Designing a minibinder against a DUF1499 domain-containing protein

The target was a DUF1499 domain-containing protein from Brevibacterium.

Target sequence: MSTKQNQRRFAAPAPAVYEAVTAAAQNAIQVMERDEQTLSLVWQTKKSLFSWGHIVGARVAPDGDGAVLDLVVSGLPDAPRALMDGKKNESMGQRVLDEVAAHLE

Starting binder sequence: SEEEAEAKAEDRALAEKLKGYSAAQLISLIGIFIELVKVVAAIGMPKKILNKYKRKLKTAKEQLKKVQ

A model of the two together, with the target as the first chain:
């Protein structure tokens, strides 16, 4: 199970949450796909000494006067096997959610 | 249709580019395309985008067979 899903509701309209997601992805190496009709974004994060890089997908859906962000984080398959763990994917997901929240403040 | 012609041109261009890749490079690229298919499908992006990565995956797998 190399993918982790996270979901979080924000008290901001879906377009604002999608802008915050786009801003969070600016620290990425590359935005790979975007679709403004589904408020979706896919990007690849940087590899570093402590991160092997991830594919992150996001979708934002309206929910009353707020919005729900669905986040999918997947590790790259060429990562060393000793570092294959859900904790790193979960940590990346939480960091993205925290960054989105910070942009909305 | 124009969309089908563009997809075929994209597939041919990728296949030509991949002729210079080693087996190791192709294995790595295939892994990336697999993860993109998973993520794109999981967040429900349009089928055109999903099908694009499925075609890229198929093209890369076909090239890997040729170099192994």
């Amino acid at each position: 199970m190399s993918t982790k899903q996270n979901q979080r509701r924000f008290a901001a309209p879906a377009p604002a949450v999608y802008e915050a997601v786009t801003a969070a992805a600016q620290n990425a190496i590359q935005v790979m796909e975007r679709d403004e009709q589904t408020l979706s974004l896919v990007w690849q994060t940087k590899k570093s000494l402590f991160s092997w890089g991830h594919i992150v997908g996001a979708r934002v859906a309206p929910d009353g006067d707020g919005a729900v962000l669905d986040l999918v984080v997947s590790g790259l398959p060429d990562a060393p096997r000793a570092l294959m763990d859900g904790k790193k994917n979960e940590s990346m997901g939480q960091r993205v959610l925290d960054e989105v929240a910070a942009h909305l403040e | 249709s124009e969309e089908e012609a563009e997809a075929k041109a994209e597939d041919r261009a990728l296949a030509e580019k991949l002729k210079g890749y080693s087996a190791a490079q192709l294995i790595s690229l295939i892994g990336i395309f697999i993860e993109l298919v998973k993520v794109v499908a999981a967040i429900g992006m349009p089928k055109k985008i999903l099908n694009k990565y499925k075609r890229k995956l198929k093209t890369a797998k076909e090239q890997l067979k040729k170099v192994q």

Binding was never measured, and every structure and outcome described here is a computed prediction.

1. With binder mutations L36→I/P46→A in place, the target was predicted to be engaged far worse than by the starting design, which remained the running best. L36, in helix 2, had rested against target M32 and I55, and loop residue P46 against target D35 and T38. The variant could not be placed reliably. Altered branching at 36 or a looser loop might have been responsible.

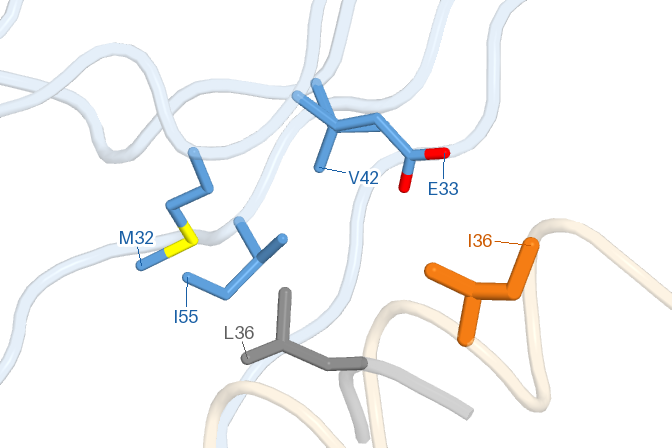
Binder L36→I near target M32, V42 and I55, with the old side chain in gray, the new one in orange and target residues in blue. These views use one predicted model apiece and draw its polar contacts as dashes; a bond that most other predictions lack is treated as absent in the text.

2. The I32→F/V39→Y variant's predicted affinity was far lower than that of the running best. In helix 2, I32 had only grazed target L76 and P77, whereas V39 had packed against target V42 and I55. No dependable binding mode emerged, possibly because an aromatic ring did not fit where valine had.

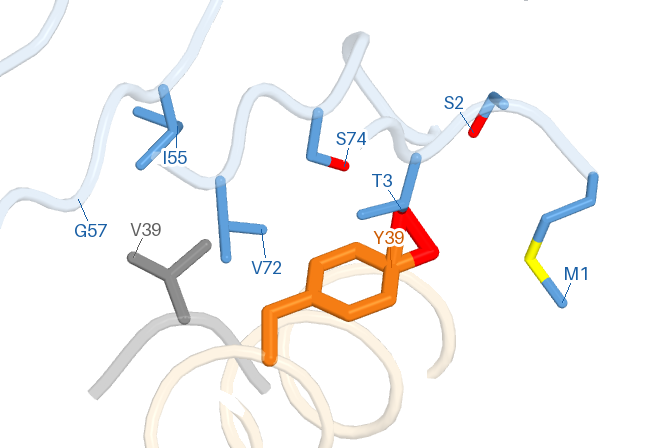
Binder V39→Y with target I55, G57, V72 and S74.

3. Against the target, G31→W/I49→K made for an essentially unchanged binder in the prediction, and neither mutation was kept. W31, in helix 2, turned a glancing contact with target P77 into packing. In helix 3, I49 had lain against target E33, while K49 formed salt bridges with target E33 and D35 and a hydrogen bond to the target R34 backbone. The cost of taking charged groups out of water may have offset these gains.

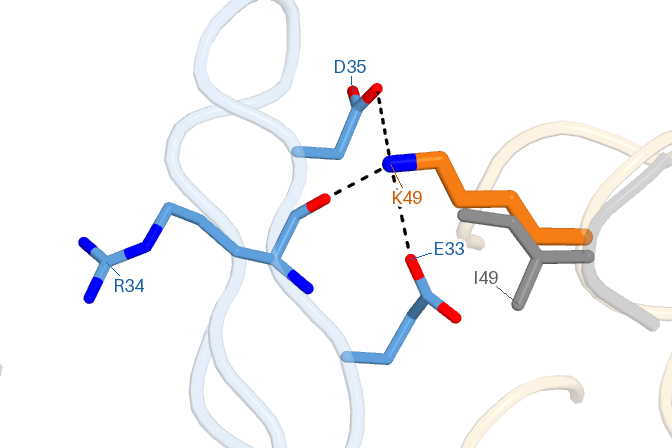
Binder I49→K with target E33, R34 and D35.

4. With G31→H/V39→W in place, modelled engagement was far worse than for the running best. G31 had merely brushed target P77, and V39 had met target V42 and I55, but the variant found no convincing position. This again suggested limited room at 39, although histidine's effect was not separated.

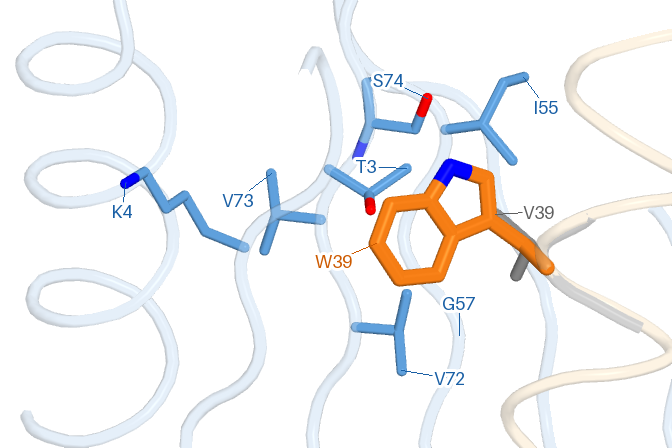
Binder V39→W, laid onto the earlier design's pose, with target I55, G57, V72 and S74.

5. The computed affinity of V39→A/I43→F/Y53→P fell far below that of the running best. Besides the packing of V39, the old contacts included helix 2 residue I43 against target G57, A58 and V72, and a hydrogen bond from Y53 to target E33. No trustworthy complex was obtained. Alanine may have left a gap, phenylalanine may have fitted poorly, or proline may have disrupted helix 3.

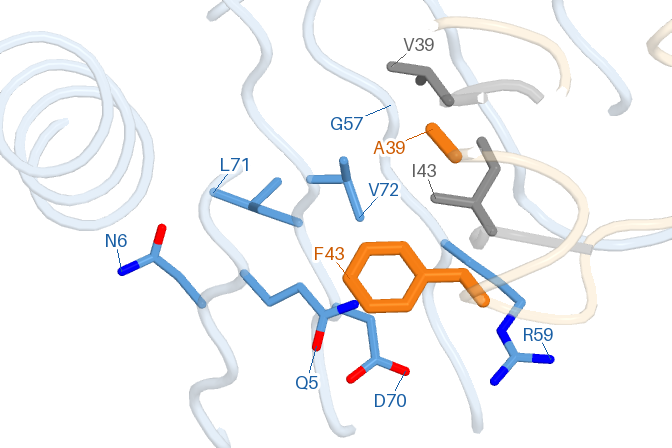
Binder I43→F/V39→A with target G57, R59, D70 and V72.

6. L36→T/I43→L made for a better predicted binder, which became the running best. L43 preserved isoleucine's packing against target G57, A58 and V72 and its backbone hydrogen bond to target R59. The smaller T36 kept target M32 but released target I55. Binder E35 gained packing against target I55 and L76, while binder V39 and M45 each lost some. The helix seemed to have settled more favorably, though neither mutation could be credited alone.

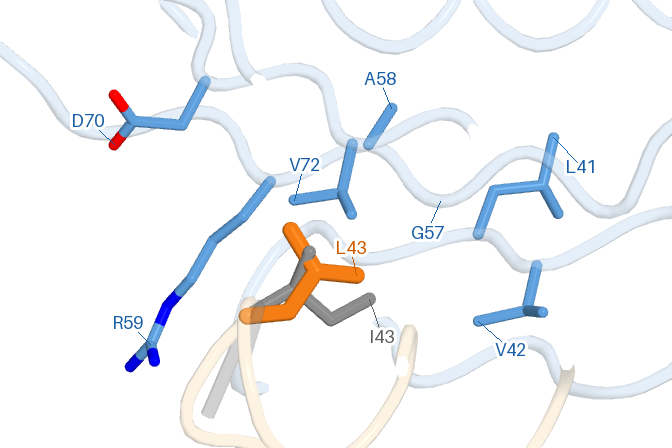
Binder I43→L with target G57, A58, R59 and V72.

7. With M45→N/I49→R/K52→Y in place, the target was expected to be bound less well than by the running best. Loop position 45 traded packing against target S40 and V42 for a hydrogen bond to target R59. In helix 3, R49 replaced packing against target E33 with a salt bridge, while Y52 lost lysine's bridge to that residue. The new polar contacts apparently did not repay the losses.

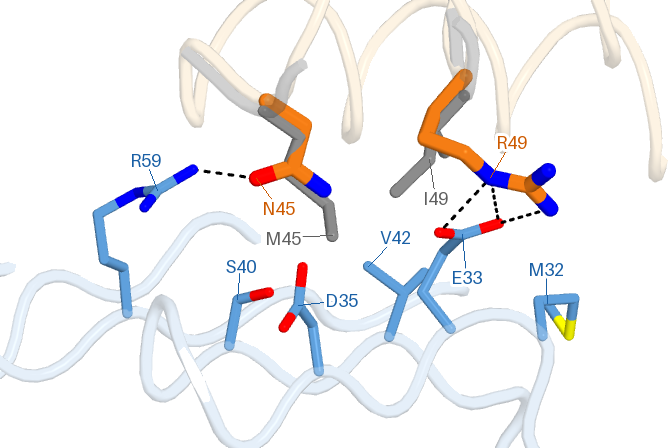
Binder M45→N/I49→R with target E33, S40, V42 and R59.

8. The E35→K/L43→Q/I49→P variant's modelled affinity was far lower than the running best's, and it bound in a different pose. Position 35 left target I55, S74 and L76 to form salt bridges with target E33 and D35. Position 43 moved from the patch around target G57 to target M32 and P77, and position 49 from target E33 to M1. Charge reversal, loss of a hydrophobic side chain and a helical proline were all plausible causes.

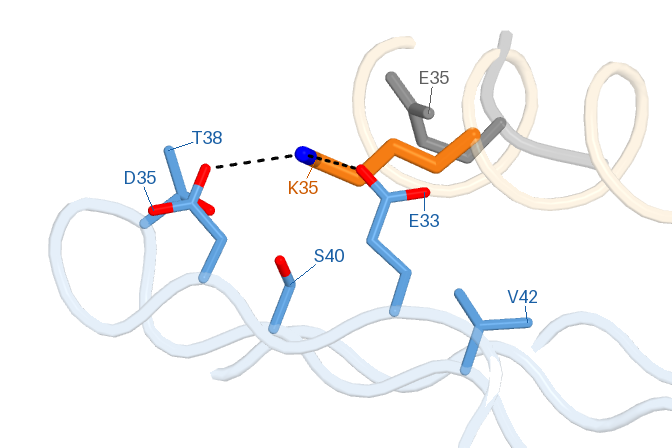
Binder E35→K, with the old binder laid onto the new pose, near target E33, D35 and S40.

9. V39→Y/L43→W/P46→H made for a far worse predicted binder than the running best. V39 had contacted target I55 and V72, L43 had covered target G57, A58 and V72, and P46 had scarcely reached target D35. The variant's placement was uncertain. Large rings may have held helix 2 away from the target's strands.

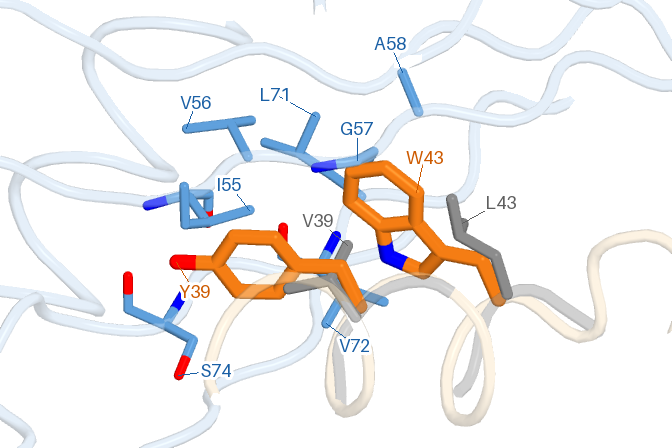
Binder L43→W/V39→Y, laid onto the earlier design's pose, with target I55, G57, A58 and V72.

10. With L43→W/G44→R in place, computed engagement was far poorer than for the running best. Both L43 and loop residue G44 had made backbone hydrogen bonds to target R59, and the variant yielded no reliable arrangement. Tryptophan may have been too bulky, or the loop may have needed a backbone shape that glycine adopts more readily than arginine.

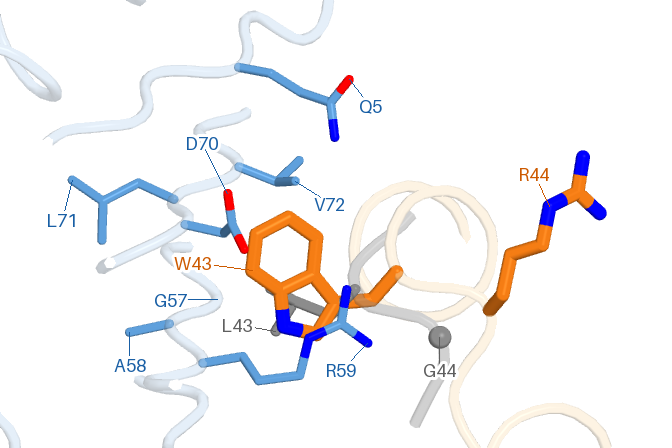
Binder L43→W/G44→R with target G57, A58, R59 and V72.

11. The R12→K/Y53→W variant's predicted affinity was higher than that of the running best, and both mutations were carried forward. Position 12, in helix 1, had no persistent target contact before or after. W53 retained packing against target M32 and a hydrogen bond to target E33, but lost tyrosine's packing against E33 and its bond to the M32 backbone. Elsewhere some packing was lost, while binder V39, P46 and I49 gained target V42, T38 and D35, respectively. These mixed changes did not clearly explain the improvement.

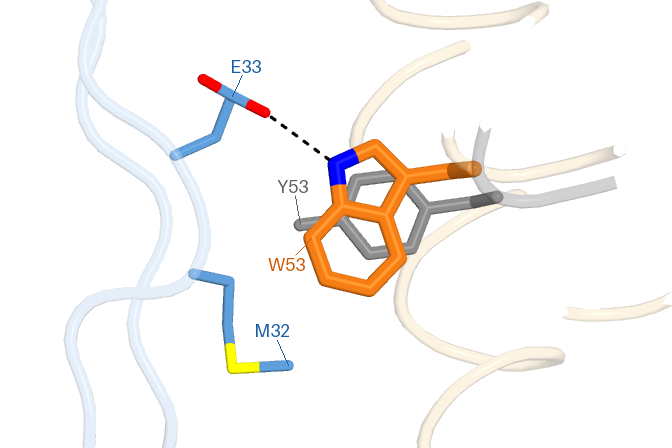
Binder Y53→W with target M32 and E33.

12. T36→F/L43→Q made for a far worse modelled binder than the running best. The pose changed, with position 36 meeting target I55 instead of M32. Q43 kept the backbone hydrogen bond to target R59 but lost leucine's packing. A polar amide probably suited that nonpolar patch poorly, although the bulk of F36 could also have displaced the helix.

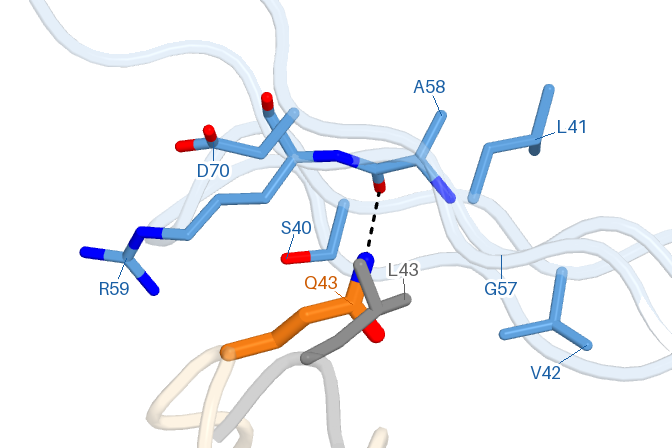
Binder L43→Q with target V42, G57, A58 and R59.

13. With V39→S/V40→A/L43→F in place, the target was predicted to be held far more weakly than by the running best. V39 had nestled among target V42, I55 and V72, its helix neighbor V40 had skimmed target V42, and L43 had lain over target G57 and A58. No credible pose resulted. Shrinking the valines while enlarging leucine may have spoiled the shape of the helix's hydrophobic face.

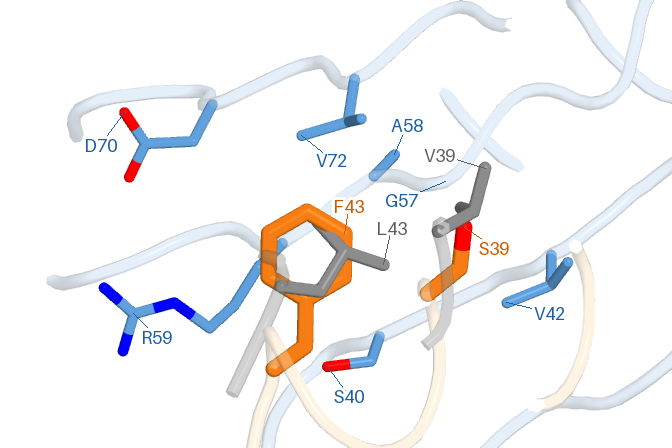
Binder L43→F/V39→S with target V42, G57, A58 and V72.

14. The computed affinity of S22→T/F33→W/K47→Q exceeded that of the running best, which this variant replaced. Loop position 22 and helix 3 position 47 made no lasting target contact in either design. In helix 2, W33 just reached target M32, whereas F33 had lacked a steady partner. So light a contact did not account for the gain, and no mutation was tested alone.

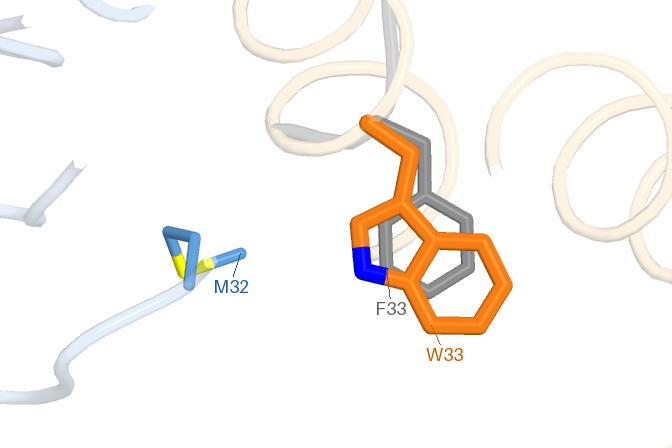
Binder F33→W with target M32.

15. E35→M/K52→I made for a worse predicted binder than the running best. M35 still lay against target I55 but replaced glutamate's hydrogen bond to target S74 with simple packing. I52 lost the salt bridge to target E33 and found no substitute. Nonpolar side chains appeared to be a poor exchange for one or both polar interactions.

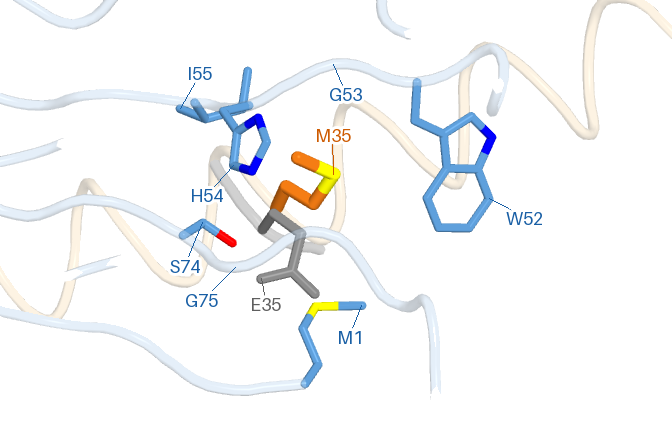
Binder E35→M with target I55, S74 and G75.

16. With W33→F/L43→F/W53→F in place, modelled engagement was far worse than for the running best. F33 lost the light contact with target M32, and F53, lacking tryptophan's ring NH, kept M32 but lost the hydrogen bond to target E33. F43 extended leucine's packing to target R59, D70 and L71, yet binder G44 lost its backbone hydrogen bond to R59. The broader packing seemingly could not compensate for the lost bonds.

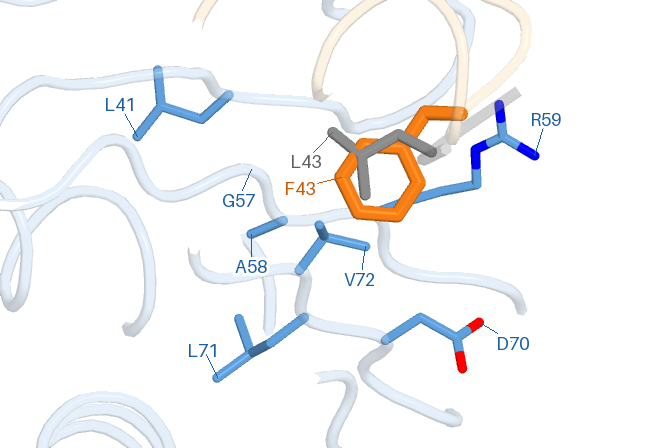
Binder L43→F with target G57, R59, D70, L71 and V72.

The best design overall was variant 14, which carried R12→K/S22→T/F33→W/L36→T/I43→L/K47→Q/Y53→W and was predicted to bind far better than the starting design, with a confidently modelled interface.

Final binder sequence: SEEEAEAKAEDKALAEKLKGYTAAQLISLIGIWIETVKVVAALGMPQKILNKWKRKLKTAKEQLKKVQ

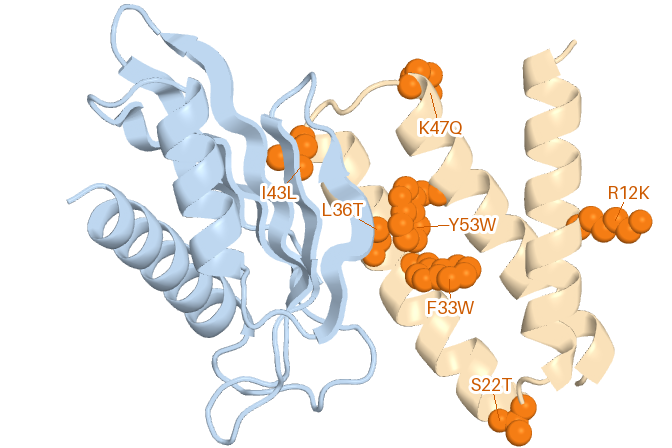
The final complex, with the target in pale blue, the binder in pale orange and side chains that differ from the start as orange spheres.

The predictions favored a binder that laid medium-sized aliphatic side chains against the target's strands: V39 on target V42, I55 and V72, and L43 on target G57, A58 and V72, with the small A42 also meeting V72. Polar contacts bordered this core, with backbone hydrogen bonds from binder L43 and G44 to target R59 and a hydrogen bond from binder E35 to target S74. Around target M32 and E33, the favored binder offered a compact T36, nonpolar packing from M45 and I49, a positive charge at K52 and an aromatic hydrogen-bond donor at W53.

The predictions disfavored variants with aromatic or very small residues at binder position 39, aromatics or glutamine at 43, or proline in helix 3, as well as those that gave up the polar contacts at 35, 52 or 53. Because mutations always came in combination, these preferences remained inferences. Overall, a close fit with intact hydrogen bonds appeared to matter more than added contact.